User: What is the target?

Expert: It is a sensor histidine kinase from Clostridium, possibly just one domain of the protein. The binder is a nanobody of 121 residues.

User: Here are the starting sequences.

Target: MNNIQELIHTLRAQRHDFNNHISCIYGLLKTGEINVAKEYSEKLASKTSEINTILNIDIPIIAALLNFKLSIAKERKIELYIDINLPKDIKIDPVNISILLGNALDNAIEACENIADGNKFIRIKMYIEKVHLIIKITNTTNRAKQEGTEEHKTTHPDKENHGFGLENINYIVNKYDGLIQIEEKENLFILNIALLIK

Nanobody: QVQLQESGGGLVQAGGSLRLSCAASGRISDFNRVGWYRQAPGKERELVATINRVDEADYADSVRGRFTIARDNAKNTVYLQMNSLNPEDTAVYYCNALKLVMDTLESYHYWGQGTQVTVSS

Folding the sequences together gives this model.
């Protein structure tokens, strides 16, 4: 499932009026009604202000994506642990980071929802280490497997990979000269990503 | 352990063309980015062109529009097509491959031995 299809599905299932809000804001901006668009946006943001206050992220599109996914996870009784430390002027297109995060979080939420009995949590770590952006997403899962990562799956998705979200993630990883590695431990799924920053 | 071998250099008249090749001993698709650098006498080595795993290419301003980089994963080869050459393109051209290692998060550059390109006026 590609990121666009997953986003459309999620929006239809969760927040049907989200598209109406986006269309209104876009129309106001397009006709030059900047102050009206600002007031409208501020009213919408106050409905999620508690989440925005907790997330200290200086990149608006990433913050908006995470607030949306946090709302979904909270409805699904999934605990979230967020540890994000990004500079304001990161040299990776924030849209691509948001697509990557959106696909990874959708997969993590789906895996948590498949847990019949046990803890449901998602941990997100993002930080800069030297010349790399590090993204680590850990979620609980039903899969108590002993099989670790396979080498072709860490560089991944080749012809044997059947996940739409992983294809989208891998494309972005390769675009930024990066690596992807999947680890599976008992009831945990760990997605490790490194992207090269110019 | 991975070895890169350039070929296709030589002497060419201004306005002419050359095609450089770089053969890799391993799988070239294992590298995050491959490309070409050059070093003219008395100058520092400079980037010429690179290409990533999704075939997006980056070029130095001085060669944009005249040079084209391409990768052939089946032949484990990187090509640099150089058109409209001028004497300022005279240099030793080096093949380069970049590999990121997850365990250390370090980027390693592998270099060929270089091939001489000389453009006469």
């Amino acid at each position: 499932m590609n990121n666009i299809q997953e986003l459309i599905h999620t929006l239809r299932a969760q927040r049907h009026d989200f598209n109406n809000h986006i269309s209104c804001i876009y129309g106001l901006l397009k006709t030059g009604e900047i102050n009206v668009a600002k007031e409208y946006s501020e009213k919408l943001a106050s409905k999620t202000s508690e989440i925005n206050t907790i997330l200290n992220i200086d990149i608006p599109i990433i913050a908006a994506l995470l607030n949306f996914k946090l709302s979904i996870a909270k409805e699904r009784k999934i605990e979230l642990y967020i540890d994000i430390n990004l500079p304001k002027d990161i040299k990776i297109d924030p849209v691509n980071i948001s697509i990557l995060l959106g696909n990874a979080l959708d997969n993590a939420i789906e895996a948590c929802e498949n847990i019949a009995d046990g803890n449901k949590f998602i941990r997100i770590k993002m930080y800069i280490e030297k010349v790399h952006l590090i993204i680590k997403i850990t979620n609980t899962t039903n899969r108590a497997k002993q099989e670790g990562t396979e080498e072709h799956k860490t560089t991944h998705p080749d012809k044997e990979n059947h996940g739409f979200g992983l294809e989208n993630i891998n494309y972005i990883v390769n675009k930024y000269d990066g690596l992807i590695q999947i680890e599976e431990k008992e009831n945990l799924f760990i997605l490790n990503i490194a992207l090269l920053i110019k | 352990q991975v070895q890169l071998q350039e070929s296709g250099g030589g002497l060419v008249q201004a306005g002419g063309s050359l095609r450089l090749s770089c053969a890799a001993s391993g799988r070239i698709s294992d590298f995050n980015r491959v490309g070409w650098y050059r070093q003219a006498p008395g100058k520092e080595r400079e980037l010429v062109a690179t290409i990533n795993r999704v075939d997006e290419a980056d070029y130095a301003d001085s060669v944009r529009g005249r040079f084209t980089i391409a990768r052939d994963n089946a032949k484990n080869t990187v090509y640099l097509q150089m058109n409209s050459l001028n004497p300022e393109d005279t240099a030793v051209y080096y093949c380069n491959a970049l590999k990121l290692v997850m365990d250390t998060l370090e980027s390693y550059h592998y270099w060929g031995q270089g091939t001489q390109v000389t453009v006469s006026s």

Where is the site?

Expert: It spans the target's helix residues Tyr171, Asn174 and Lys175, the loop at Asp177 and Gly178, and a strand surface that includes Glu129, His132, Ile134, Leu179, Gln181 and Asn192 through Ala194. The target's Lys130 and Lys198 lie in nearby loops. Numbering is sequential along each chain, not by an antibody scheme. All structures and outcomes here are a model's predictions, not laboratory measurements.

User: In CDR2, the nanobody's Arg53 lies against the target's Asn174 and hydrogen bonds to it. What does R53H do?

Expert: It is predicted to weaken binding greatly. The model cannot place this design with confidence, so there are no new contacts to read. Histidine is shorter, stiffer and mostly uncharged, and may lack the reach or charge that suits this spot. The starting design remains the parent sequence.

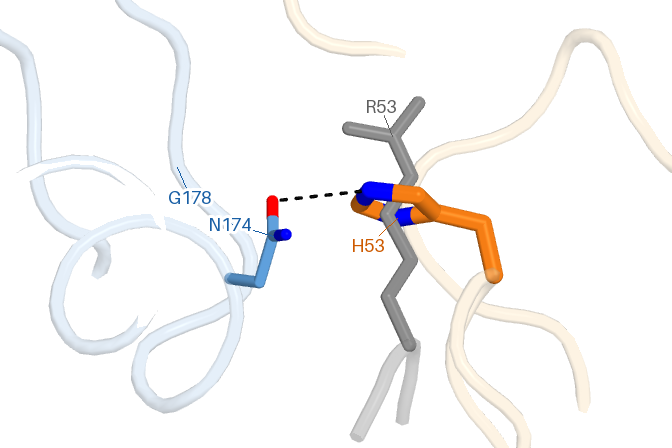
R53H is shown near Asn174 and Gly178, with the old side chain gray, the new one orange and the target's residues blue. Each close-up shows one of several predicted models, with close polar atoms joined by dashes; a bond that most other predictions lack is treated as absent in the text.

User: What about N32S+V54Q+L98M? The nanobody's Asn32, in CDR1, touches the target's Asp177 and hydrogen bonds to the backbone there and at Gly178. Val54 rests on the target's Tyr171, Asn174 and Lys175, while Leu98, in CDR3, has no consistent contact.

Expert: That design comes out far behind in the prediction, with no reliable pose, and is dropped. Serine may be too short to reach the loop, or polar glutamine may fit the helix less well than valine, but the changes cannot be judged separately.

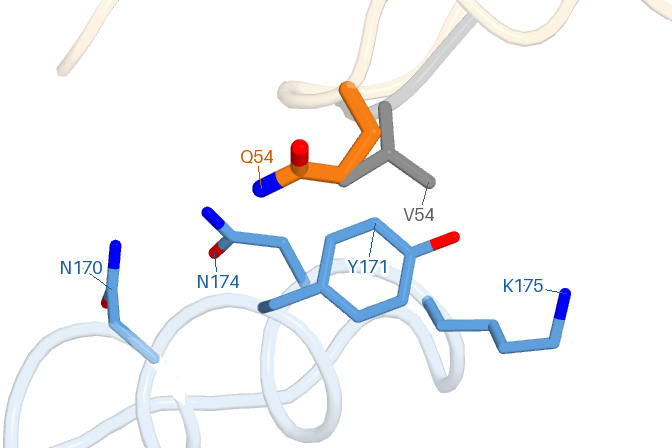
V54Q is shown with the target's Asn170, Tyr171, Asn174 and Lys175.

User: Suppose Asn32 alone changes, through N32Q, at that same contact with the target's Asp177 and Gly178.

Expert: This is a better predicted binder, and it becomes the parent sequence. Gln32 still leans on Asp177, although the backbone hydrogen bonds are absent from this structure. Glutamine keeps the amide on a longer arm, which might sit more comfortably, but the contacts do not explain the gain.

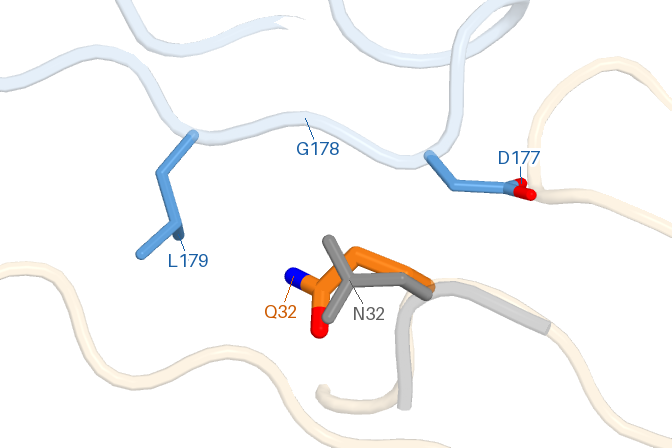
N32Q is shown beside the target's Asp177, Gly178 and Leu179.

User: How does D103E+L105T+S107T fare in CDR3? Leu105 now touches the target's Glu129 and Ile134, while Asp103 and Ser107 have no steady partners.

Expert: It is predicted to strengthen binding, so all three changes enter the parent sequence. Thr105 keeps Glu129 but leaves Ile134, Glu103 grazes the target's Gln181, and Thr107 brushes its His132. The nanobody's Asn52 also loses a hydrogen bond to the backbone of the target's Lys175. The loop may settle better along the strands, though no single change can take the credit.

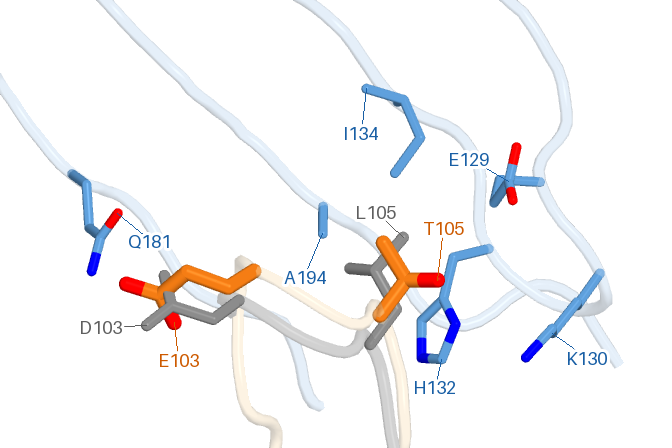
L105T and D103E are shown with the target's Glu129, Lys130, His132, Ile134, Gln181 and Ala194.

User: Arg33 in CDR1 lies against the target's Asp177 and forms a salt bridge with it. What happens with R33E?

Expert: The design is a much poorer predicted binder and is set aside. Glu33 still touches Asp177, but now puts one negative charge beside another. Trading attraction for repulsion is the likely cause, and the return of Asn52's hydrogen bond to the target's Lys175 does not make up for it.

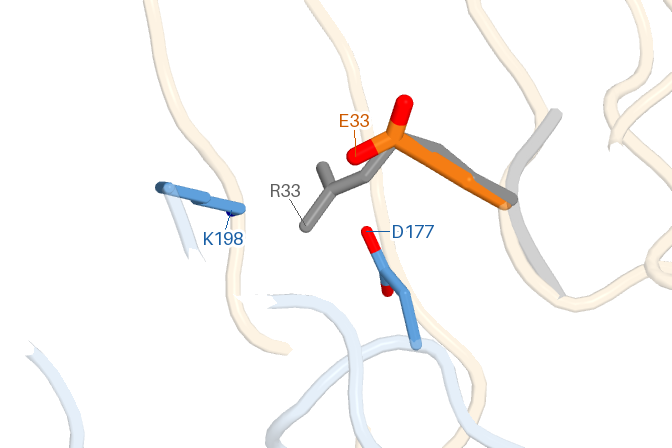
R33E is shown with the target's Asp177 and Lys198.

User: Consider I28L+R53K+T105L. The nanobody's Ile28, in CDR1, has no lasting contact, Arg53 hydrogen bonds to the target's Asn174, and Thr105 touches its Glu129.

Expert: Predicted binding is about the same, so the parent sequence stays. Leu28 finds no partner, Lys53 rests on Asn174 without the hydrogen bond, and Leu105 adds the target's Ile134. Asn52 regains its bond to the target's Lys175, while Gln32 loses one that it makes to the Gly178 backbone in the parent sequence. Gains and losses may cancel. Since lysine is tolerated here and histidine was not, length and positive charge may matter more at position 53 than the hydrogen bond.

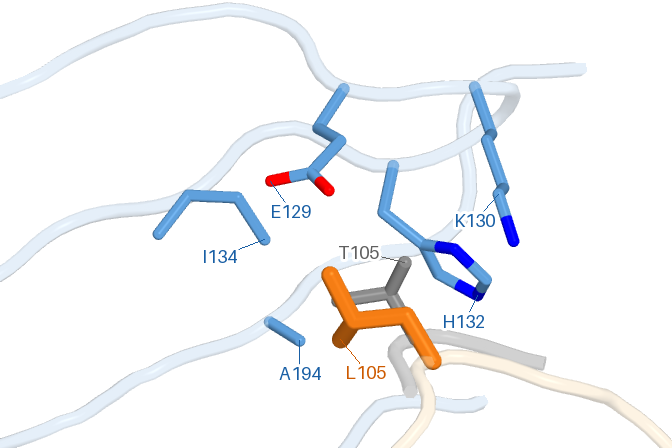
T105L is shown with the target's Glu129, Lys130, His132, Ile134 and Ala194.

User: The nanobody's Asp58, in CDR2, makes no regular contact with the target. What does D58E do?

Expert: It comes out level in the prediction and is not kept. Glu58 has no steady partner either, so the same charge on a slightly longer side chain probably alters little.

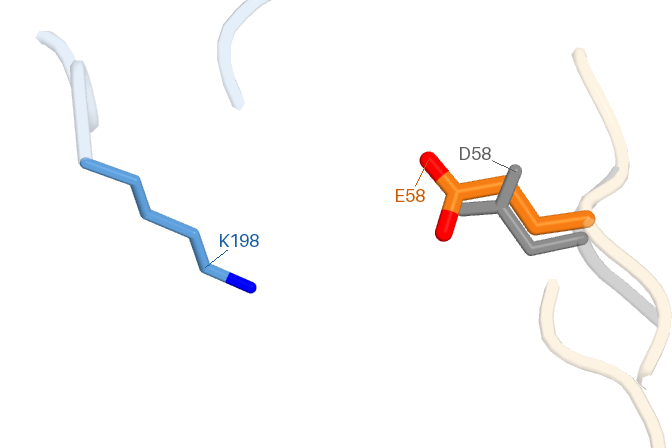
D58E is shown with the target's Lys198.

User: And R53K+D58E+T105L together? In the parent sequence, Arg53 engages the target's Asn174, Asp58 is free, and Thr105 meets the target's Glu129.

Expert: This is neither a better nor a poorer predicted binder, and the parent sequence holds. Glu58 now forms a salt bridge with the target's Lys198, Leu105 reaches its Ile134, and the backbone of the nanobody's Thr104 hydrogen bonds to its Lys130. Asn52 recovers its bond to the target's Lys175. However, Lys53 touches Asn174 without a hydrogen bond, and Gln32 loses its bond to Gly178. The additions may offset those losses, or may simply be worth little, as exposed salt bridges often are.

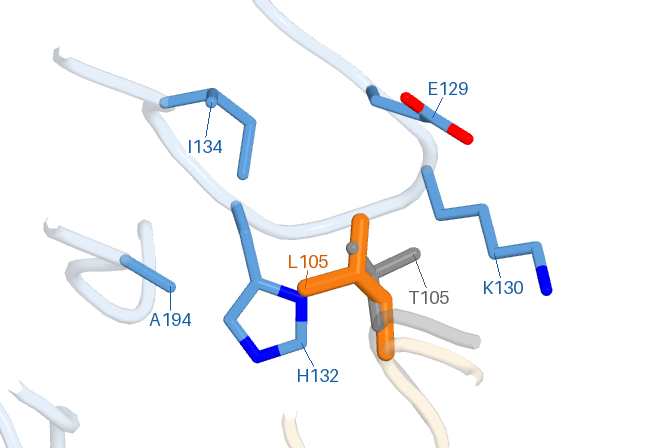
T105L in this design is shown beside the target's Glu129, Lys130, His132, Ile134 and Ala194.

User: What about R33D+V54D+E56P? Arg33 pairs with the target's Asp177, Val54 sits on its helix at Tyr171, Asn174 and Lys175, and Glu56 forms a salt bridge with that Lys175.

Expert: A large weakening of binding is predicted, with no dependable pose, so none is carried forward. Asp33 would probably repel Asp177, as glutamate seemed to. Asp54 would put a charge into a packed spot, and proline would remove a salt bridge while constraining the backbone. Any of these could contribute.

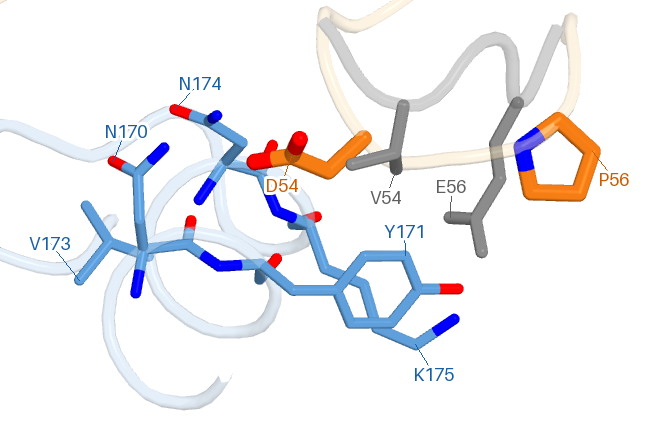
V54D and E56P are shown on the variant laid onto the parent sequence's pose, with the target's Asn170, Tyr171, Val173, Asn174 and Lys175.

User: Met102 in CDR3 lies across the target's Leu179, Ile180, Gln181, Asn192, Ile193 and Ala194. How does M102V do?

Expert: It falls far behind in the prediction, and methionine stays. Val102 touches only Leu179. Valine is hydrophobic too, but its short, branched side chain apparently cannot stretch across the strands.

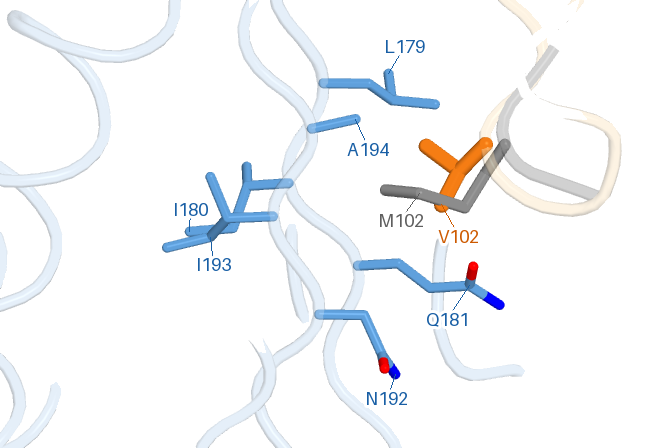
M102V is shown with the target's Leu179, Ile180, Gln181, Asn192, Ile193 and Ala194.

User: Then what about M102L, replacing that same methionine on the target's strands?

Expert: It is a poorer predicted binder than the parent sequence, though less drastically so than the valine design. Leu102 keeps the target's Leu179, Gln181, Asn192 and Ala194 but misses Ile180 and Ile193. Leucine probably supplies much of the bulk without methionine's reach and flexibility, and it is not adopted.

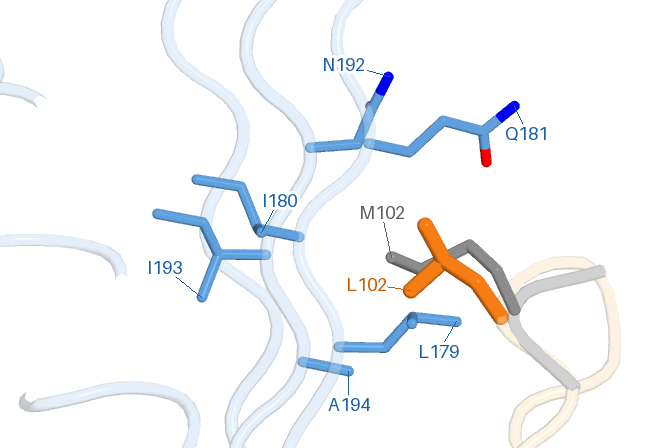
M102L is shown against the target's Leu179 through Gln181 and Asn192 through Ala194.

User: The nanobody's Leu98, in CDR3, has no steady contact with the target. What is the result of L98K?

Expert: The design comes out ahead in the prediction and becomes the parent sequence. Lys98 has no steady target contact either, and Met102 no longer touches the target's Ile180, so the contacts do not account for the improvement. An indirect effect on the shape of CDR3 is one possibility.

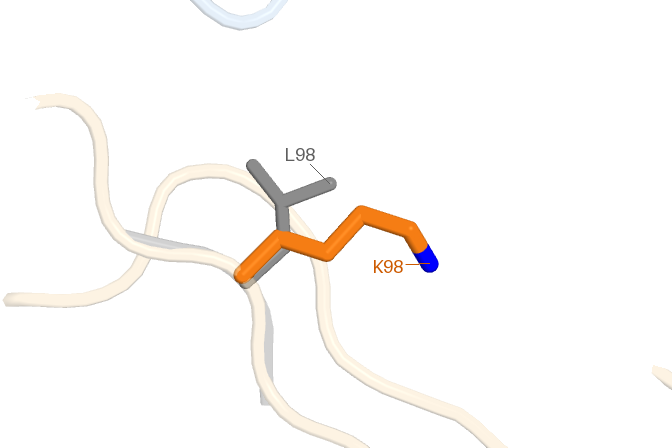
L98K is shown with no target residue close enough to be drawn.

User: Met102 now covers the target's Leu179, Gln181, Asn192, Ile193 and Ala194. What does M102Y do?

Expert: It is predicted to weaken binding, so Met102 is retained. Tyr102 keeps Leu179, Asn192 and Ala194 and adds a hydrogen bond to Asn192, but gives up Gln181 and Ile193. As with valine and leucine, less of the patch is covered, perhaps because a rigid ring cannot follow the surface as methionine does.

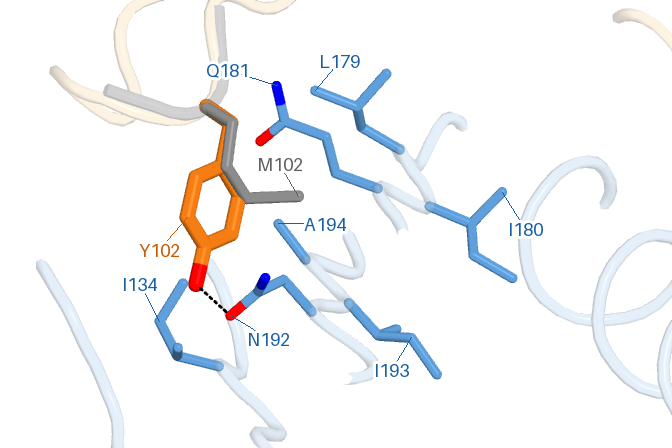
M102Y is shown with the target's Ile134, Leu179, Ile180, Gln181, Asn192, Ile193 and Ala194.

User: Nearby in CDR3, Leu100 nestles against the target's His132, Gly178 and Leu179. How about L100I?

Expert: That design comes out behind in the prediction and is not kept. Ile100 holds on to Gly178 and Leu179 but loses His132. Isoleucine is the same size as leucine but branches closer to the backbone, which suggests that shape matters here.

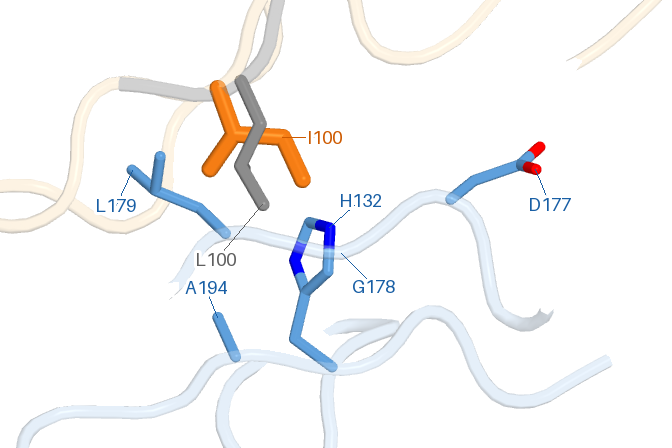
L100I is shown with the target's His132, Asp177, Gly178, Leu179 and Ala194.

User: And L100W, where the same leucine meets the target's His132, Gly178 and Leu179?

Expert: It is a far poorer predicted binder, so leucine stays. Trp100 touches His132 and Leu179, leaves Gly178 and extends to the target's Ala194. Meanwhile the nanobody's Met102 loses Ile193 and Ala194. The large ring probably crowds its neighbor off part of the strand surface.

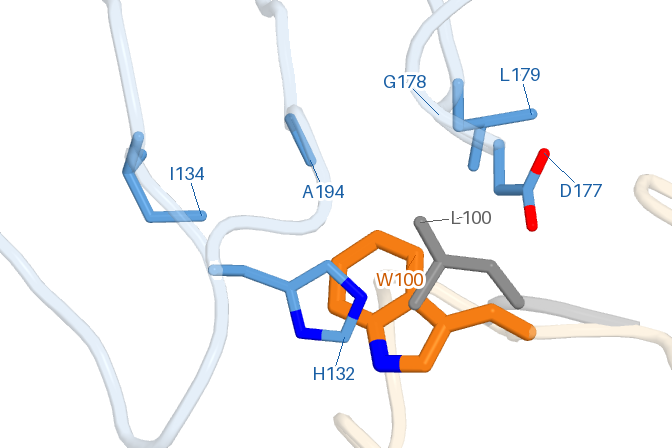
L100W is shown with the target's His132, Ile134, Asp177, Gly178, Leu179 and Ala194.

User: Which design is best overall?

Expert: The one carrying N32Q+L98K+D103E+L105T+S107T. It is a far better predicted binder than the start, and its interface is modelled with confidence.

Final sequence: QVQLQESGGGLVQAGGSLRLSCAASGRISDFQRVGWYRQAPGKERELVATINRVDEADYADSVRGRFTIARDNAKNTVYLQMNSLNPEDTAVYYCNAKKLVMETTETYHYWGQGTQVTVSS

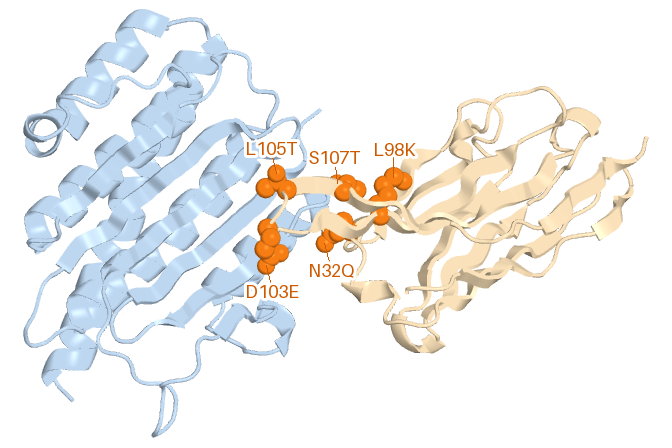
The whole final complex is shown with the target pale blue, the nanobody pale orange and the side chains that differ from the start as orange spheres.

User: So what does this target want from a binder?

Expert: On the target's strands, the predictions favor hydrophobic side chains of particular shapes: Leu100 against His132, Gly178 and Leu179, and long, flexible Met102 reaching from Leu179 and Gln181 to Asn192 through Ala194. At the target's Asp177 and Gly178 loop, they favor positive Arg33 and the amide of Gln32.

Along the target's helix, the best design keeps a long, positive side chain at position 53 by Asn174, compact Val54 by Tyr171, and Glu56 paired with Lys175, though the last two are never changed alone. At the edge, Thr105 touches the target's Glu129 and Glu106 pairs with its Lys130. The predictions also favor Lys98, and Glu103, Thr105 and Thr107 as a group, for less clear reasons.

They argue against a negative charge at the nanobody's position 33, histidine at 53, isoleucine or tryptophan at 100, and shorter or aromatic replacements at 102. An extra hydrogen bond or salt bridge does not by itself bring a predicted gain, least of all when it costs packing on the strands.